Editing an antibody Fv against a bacterial plasmid maintenance system killer protein

The target, plasmid maintenance system killer: MIESFSHKGLEKSFEKDDNSGLPAQQVAKIRSIMAQLEAASKPEEMNFPGSDYHPLKGKRKGVYSAKVTGNYRITFRFNKKDGNAFDVNYEDYH

The starting Fv: VH: QVQLVQSGAEVKKPGASVKVSCKAFGYTFTRYYIHWVRQAPGQGLEWVGWIKPNSGNTNYAQKFQGRVTMTRDTSISTAYMELSRLRSDDTAVYYCARKKAYRPWFDIWGQGTMVTVSS VL: DIQMTQSPSSVSASVGDRVTIACRASESVSRLLNWYQQRPGKAPQLLIYAASRLQSGVPSRFSGSGSGTDFTLTINSLQPEDFATYYCQQSLNDSFTFGGGTKLEIK

Predicted structure:
């Protein structure tokens, strides 16, 4: 389950069903990824067809990535103790 | 208590329309989608569509496009499903159920409304 | 559209038995697979969500497993109140498809 966001547009969409802070053309894909993240209890469960799931390295160790479009990703962390996702972000992956 | 309460049974002739209501209690009506699911006698569950109460946006199963209309009145926390040009194979129990946007499971169901279409 | 195949269509079992019901999706639905119980003459009720999570108030003798295309519902130590019809349902990408149902009958 998702506990926290570092992106205000994602937070509004998740908590209030207000998509005004997200690119309109990406809302459907973002919703699909977010529903799958809500259902996940460990990061590897985000490795579904088309997700291009992978862990980040270096200074971002412990952050995981799933593809929205082009260079844009949903990034997230998992708490090992409760299996909840946190610091969920929508970012340009350059 | 969180619940969905539906309107009573209906008997219709072929070609008529029916409008079923679904009133929400015990939660913020505009925070949940309302889905409609039907079940013909002795048969399984068939998804009809959903309405998003805060915007009025809808999505219908292709089988029902052009015959179903879903509406709501947020002032009384009530959703409606209207099915037109009824046929005998539309005879079913019609359920409403709620779903949160990012939790795609139906956690609360209405009691069902029997709609009988007979000549 | 994603098609859901549920098996068996019916099963006859005794109180105390272990019963397993299978659900297969025509393409991956990740973990977005739910199970509902419908007792005769009643509305369906959510039993398991997100493949394996028990809904509040559901006894621990129920469990769900699977991911992708293949899912199972297991009932350990069957009780009299468990004789019902069980439906799986996928909910990926704003699509909602039910399996054909499994009727669990007393032997």
């Amino acid at each position: 389950m998702i506990e926290s966001f570092s992106h205000k547009g994602l937070e509004k969409s998740f908590e209030k069903d207000d998509n005004s802070g997200l690119p309109a053309q990406q809302v459907a894909k973002i919703r699909s990824i977010m529903a799958q993240l809500e259902a996940a209890s460990k990061p590897e469960e985000m490795n579904f067809p088309g997700s291009d799931y992978h862990p980040l390295k270096g200074k971002r160790k412990g952050v995981y990535s799933a593809k929205v479009t082009g260079n844009y990703r949903i990034t997230f962390r998992f708490n090992k103790k409760d299996g909840n996702a946190f610091d969920v972000n929508y970012e340009d992956y350059h | 208590q969180v619940q969905l309460v539906q309107s009573g049974a209906e008997v219709k002739k072929p070609g008529a329309s029916v409008k079923v209501s679904c009133k929400a209690f015990g939660y913020t009506f505009t925070r949940y989608y309302i889905h409609w699911v039907r079940q013909a006698p002795g048969q399984g569950l068939e998804w009809v569509g959903w309405i998003k109460p805060n915007s009025g946006n809808t999505n219908y199963a292709q089988k029902f496009q052009g015959r179903v209309t879903m509406t709501r009145d947020t002032s009384i926390s009530t959703a409606y499903m209207e099915l037109s040009r009824l046929r005998s194979d539309d005879t079913a129990v019609y359920y409403c159920a709620r779903k949160k946007a990012y939790r795609p499971w139906f956690d609360i169901w209405g009691q069902g409304t029997m709609v009988t279409v007979s000549s | 559209d994603i098609q859901m195949t549920q098996s068996p269509s019916s099963v006859s079992a005794s109180v105390g038995d272990r019963v397993t019901i299978a659900c297969r999706a025509s393409e991956s639905v990740s973990r977005l697979l739910n199970w509902y119980q419908q007792r005769p003459g009643k509305a369906p009720q959510l039993l398991i969500y997100a493949a394996s999570r028990l809904q509040s108030g559901v006894p621990s003798r129920f469990s769900g497993s699977g991911s992708g295309t293949d899912f199972t519902l297991t009932i350990n130590s069957l009780q009299p109140e468990d004789f019902a019809t069980y439906y799986c349902q996928q909910s990926l990408n704003d699509s909602f498809t039910f399996g054909g149902g499994t009727k669990l009958e007393i032997k």

The site is mostly helical. Target Ser13, Phe14, Met34 and Ala35 offer a packing surface, with Glu15, Lys16, Asp17 and Arg31 forming a patch of mixed charge nearby. The heavy chain covers this region, while the light chain follows target Ser32, Gln36 and Ala39 out to Glu45. Numbering is sequential along each chain. All structures and binding outcomes here are computed predictions, with nothing measured.

The first round makes heavy-chain Arg31→His + light-chain Asn93→Thr, and the predicted consequence is weaker binding than the start. The arginine hydrogen-bonds to the backbone of target Glu15, whereas histidine only grazes target Lys16 and Asp17. Threonine gives up the asparagine's hydrogen bond to target Ser32. Heavy-chain Lys100 picks up the Glu15 backbone, apparently without making up the difference, and either edit could be responsible.

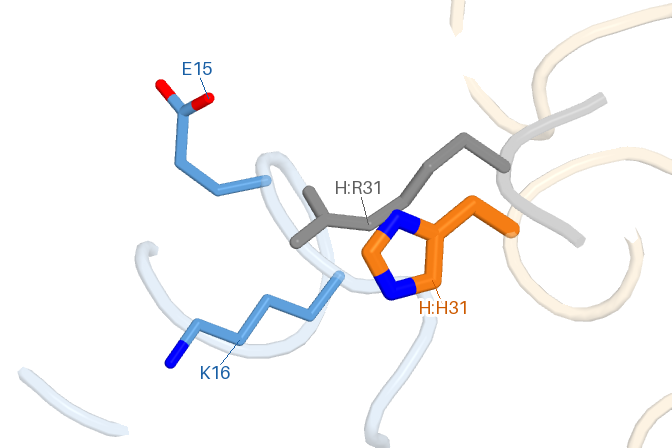
Heavy-chain Arg31→His beside target Glu15 and Lys16, with the old side chain gray, the new one orange and target residues blue. The close-ups each come from a single predicted structure, whose polar contacts are dashed; the discussion ignores those that don't recur across predictions.

The thing to know about light-chain Leu32→Tyr is that it greatly weakens the predicted interaction. Leucine rests against target Ala35 and Gln36, and the tyrosine variant cannot be placed reliably. A bulky ring may simply not fit so close to the helix.

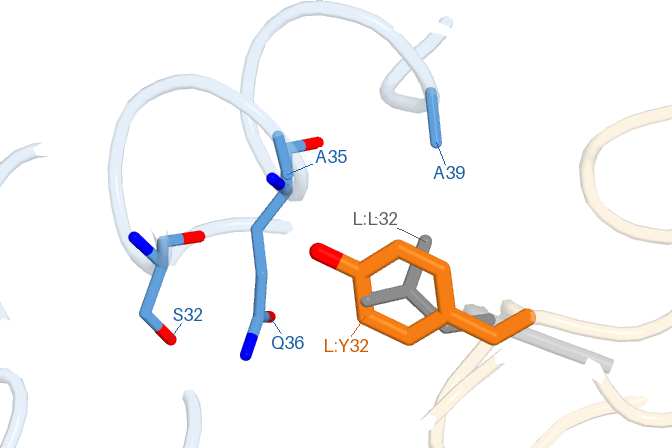
Light-chain Leu32→Tyr with target Ser32, Ala35, Gln36 and Ala39.

Next comes heavy-chain Lys52→Arg + light-chain Leu92→Phe, modelled as much looser than the current lead. Arginine keeps the salt bridge to target Asp17 and adds a hydrogen bond to its backbone, but also comes near the positive charge of target Arg31. Phenylalanine lies against target Gln36 as leucine does, while neighbouring light-chain Asn93 loses its bond to target Ser32. Repulsion or that lost bond could explain the drop.

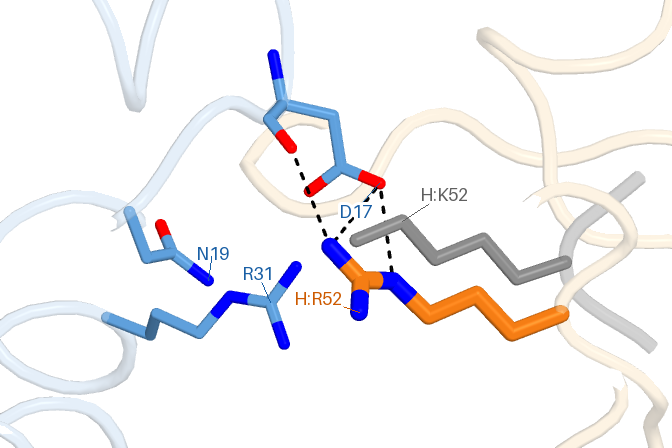
Heavy-chain Lys52→Arg with target Asp17, Asn19 and Arg31.

With light-chain Arg53→Trp, predicted binding suffers badly. Arginine hydrogen-bonds to the backbone of target Glu38, Ala39 and Ala40, where a helix ends and exposed carbonyls would suit a guanidinium group. Tryptophan probably cannot reproduce that network, though there is no trustworthy pose to inspect.

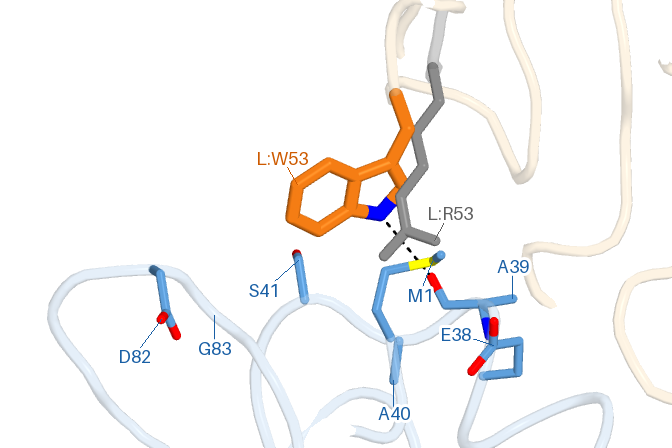
Light-chain Arg53→Trp among target residues including Glu38, Ala39 and Ala40.

Given light-chain Arg31→His + Leu92→Thr, the variant is expected to bind far less well than the current lead. The arginine forms a salt bridge with target Glu45, and the leucine sits against target Gln36. A shorter, mostly neutral histidine and a small polar threonine plausibly weaken both contacts, but the new arrangement is uncertain.

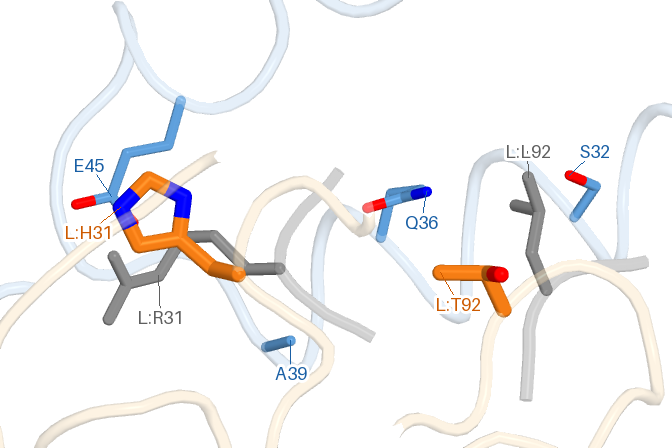
Light-chain Arg31→His + Leu92→Thr with target Ser32, Gln36, Ala39 and Glu45.

The predicted consequence of heavy-chain Lys99→Leu is stronger binding. Lysine holds a positive charge close to target Arg31, while leucine makes no lasting contact with the target. The gain therefore seems to come from removing repulsion. This variant becomes the current lead, and later rounds carry the leucine.

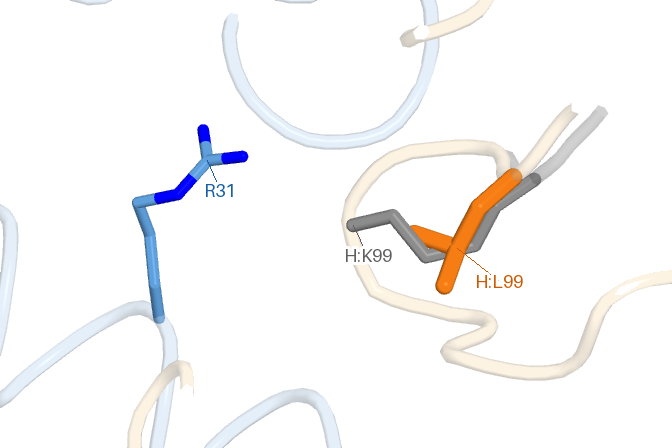
Heavy-chain Lys99→Leu with target Arg31.

Light-chain Ser28→Glu + Asn93→Thr greatly weakens the modelled interaction relative to the new lead. Glutamate settles against target Pro49, which serine only brushes, but threonine again drops the bond to target Ser32. Light-chain Arg31 and Arg53 also lose backbone bonds to target Ala39 and Glu38, respectively. These losses may outweigh the added packing.

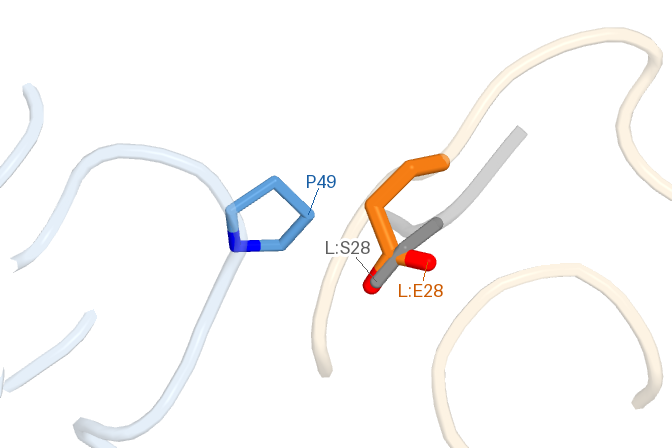
Light-chain Ser28→Glu with target Pro49.

Now take light-chain Asn93→Ser alone, which is predicted to bind much more loosely than the current lead. The bond to target Ser32 disappears, and light-chain Arg31 no longer rests on target Ala39. Since neither serine nor threonine holds that bond, the longer reach of the asparagine amide probably matters.

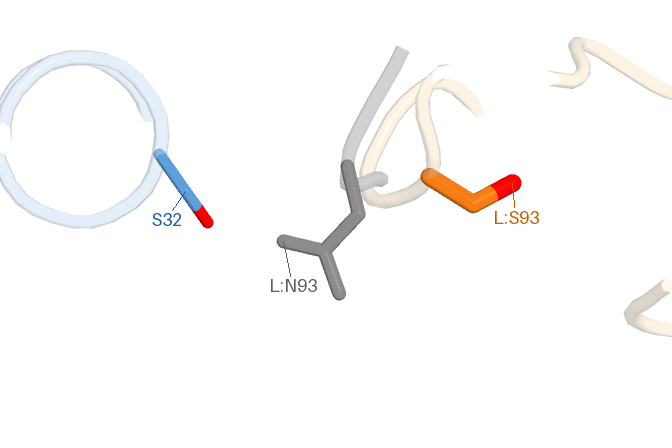
Light-chain Asn93→Ser with target Ser32.

As for heavy-chain Tyr102→Gln, computed binding falls sharply. Tyrosine lies against target Ser13, Phe14, Arg31 and Met34, and hydrogen-bonds to Ser13. Glutamine offers polar groups but no broad aromatic face, which may be why the variant finds no dependable position on the target.

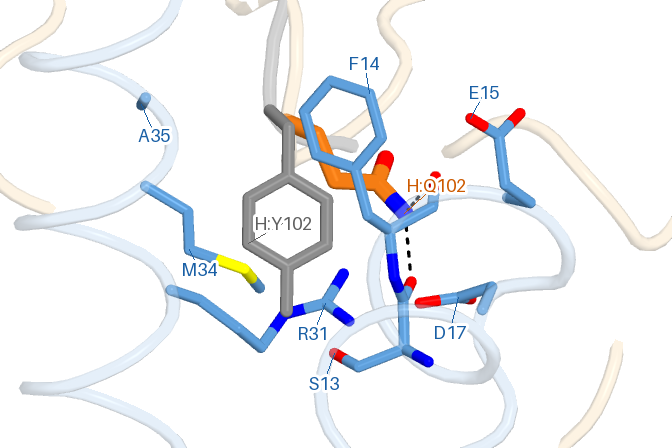
Heavy-chain Tyr102→Gln among target residues including Ser13, Phe14, Arg31 and Met34.

Given heavy-chain Arg31→Tyr + Lys52→Arg, the variant is expected to surpass the current lead in binding. Heavy-chain Arg31 by now only skims target Glu15 and Lys16, whereas tyrosine packs against Lys16. The new arginine keeps the salt bridge to target Asp17 and adds a backbone bond, and heavy-chain Tyr33 and Asn54 also engage that aspartate. Unlike in the third round, it avoids a close approach to target Arg31, so its value may depend on context. Neither edit can take sole credit, and both pass into the new lead.

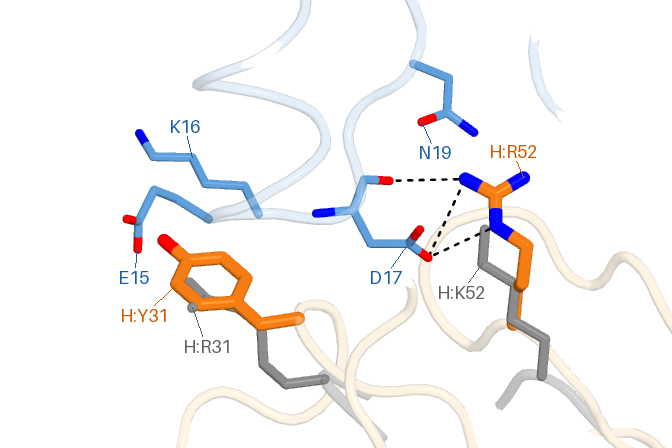
Heavy-chain Arg31→Tyr + Lys52→Arg with target Glu15, Lys16, Asp17 and Asn19.

The consequence of heavy-chain Ala101→Arg is much weaker predicted binding. Alanine sits against target Arg31, and arginine keeps that contact while bringing two positive charges together. Heavy-chain Tyr33 also loses its packing against target Asp17. Repulsion is the likely cause, echoing heavy-chain position 99.

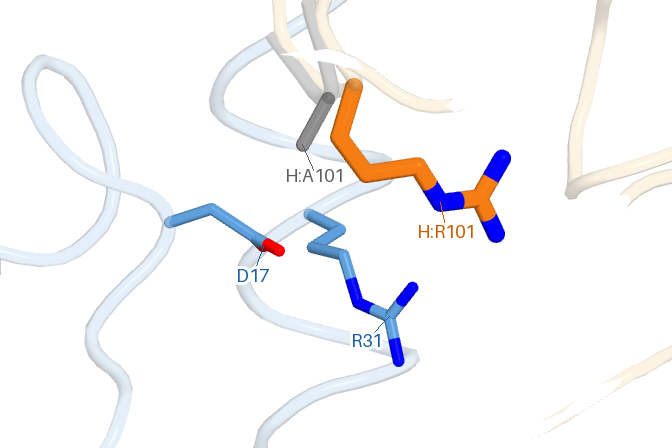
Heavy-chain Ala101→Arg with target Asp17 and Arg31.

The point about heavy-chain Tyr102→Gly is that it weakens the modelled interaction. The ring's packing and the bond to target Ser13 give way to glancing contacts. Light-chain Asn93 loses target Ser32, and light-chain Asp94 loses a salt bridge to target Arg31. Heavy-chain Lys100 gains one with target Glu15, but the contacts do not settle why glycine costs less here than glutamine does on the earlier lead.

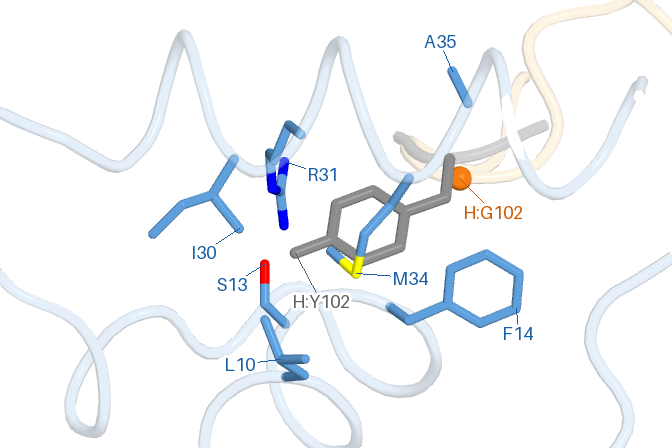
Heavy-chain Tyr102→Gly among target residues including Ser13, Phe14, Met34 and Ala35.

Next is light-chain Ala50→Gly + Asp94→Glu, predicted to be looser than the current lead. Glutamate preserves the salt bridge to target Arg31, but glycine scarcely reaches target Ala39, where the alanine rests. Light-chain Arg53 loses part of its hold on target Glu38 and Ala39, and light-chain Leu92 comes off target Gln36. Either the missing methyl or the longer acid could be unsettling the fit.

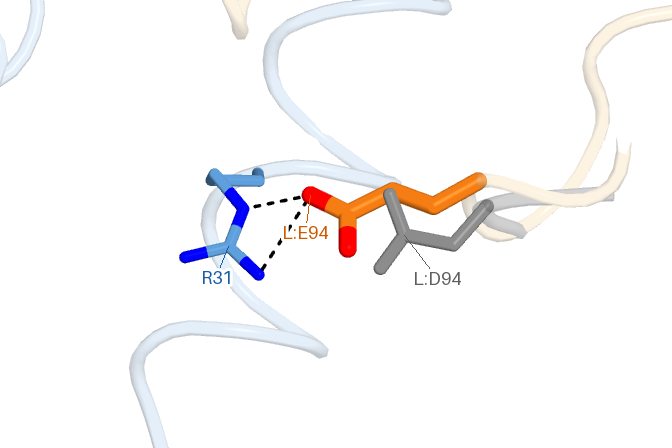
Light-chain Asp94→Glu with target Arg31.

With heavy-chain Tyr102→Phe + Trp105→Tyr, predicted binding suffers. Phenylalanine keeps the ring's packing but lacks the hydroxyl for bonding to target Ser13. The tryptophan lies against target Glu38, a contact its smaller replacement does not sustain, and heavy-chain Ala101 slips off target Arg31. The cost cannot be divided between the edits.

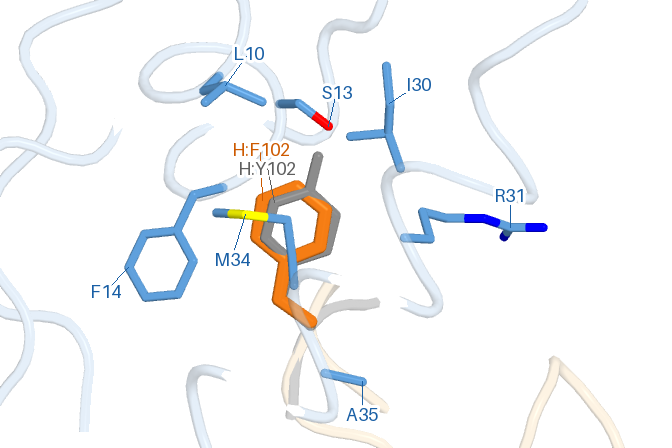
Heavy-chain Tyr102→Phe among target residues including Ser13, Phe14, Arg31 and Met34.

Given heavy-chain Arg52→Lys + light-chain Ser30→Phe, binding is expected to fall far short of the current lead. Lysine retains the salt bridge to target Asp17 but loses the backbone bond. Phenylalanine trades serine's hydrogen bond to target Gln36 for packing against target Gln36, Phe48 and Pro49, while heavy-chain Tyr33 and light-chain Leu92 lose packing of their own. The added hydrophobic contact apparently does not repay these losses.

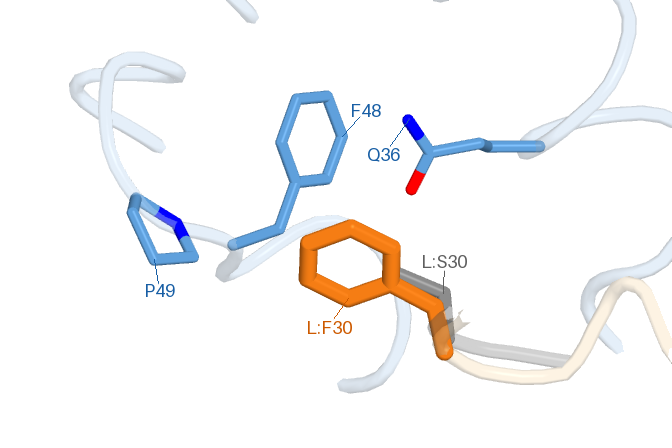
Light-chain Ser30→Phe with target Gln36, Phe48 and Pro49.

The best design overall carries heavy-chain Arg31→Tyr + Lys52→Arg + Lys99→Leu and is predicted to bind far better than the start, with a confidently modelled interface: VH: QVQLVQSGAEVKKPGASVKVSCKAFGYTFTYYYIHWVRQAPGQGLEWVGWIRPNSGNTNYAQKFQGRVTMTRDTSISTAYMELSRLRSDDTAVYYCARLKAYRPWFDIWGQGTMVTVSS VL: DIQMTQSPSSVSASVGDRVTIACRASESVSRLLNWYQQRPGKAPQLLIYAASRLQSGVPSRFSGSGSGTDFTLTINSLQPEDFATYYCQQSLNDSFTFGGGTKLEIK

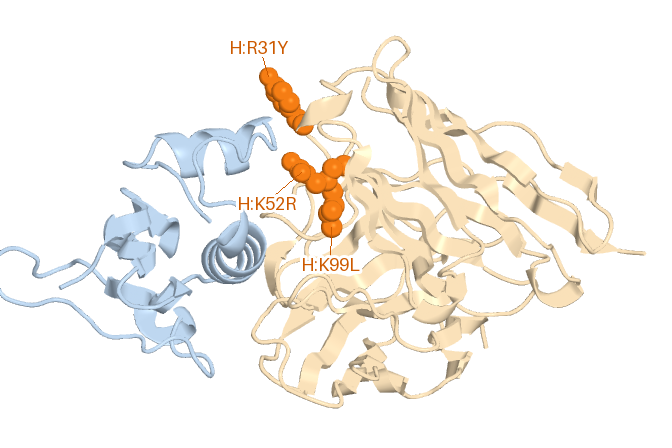
The final complex, with the target pale blue, the binder pale orange and side chains that differ from the start as orange spheres.

The predictions favor a tyrosine at heavy-chain position 102, supplying both a ring for the surface around target Phe14 and Met34 and a hydroxyl for target Ser13. Around target Arg31 they favor neutral heavy-chain Leu99 and Ala101, with light-chain Asp94 providing the opposite charge. Heavy-chain Tyr31 and Arg52, supported only as a pair, engage target Lys16 and Asp17.

On the light chain, they favor keeping the Asn93 amide for target Ser32, Arg53 for the backbone at the helix end, and aliphatic Leu32 against target Ala35 and Gln36. Paired edits give less direct support for light-chain Ser30, Arg31, Ala50 and Leu92. The changes they disfavor are positive charge near target Arg31, bulky aromatics along the light-chain contact, and replacements that give up well-placed hydrogen bonds.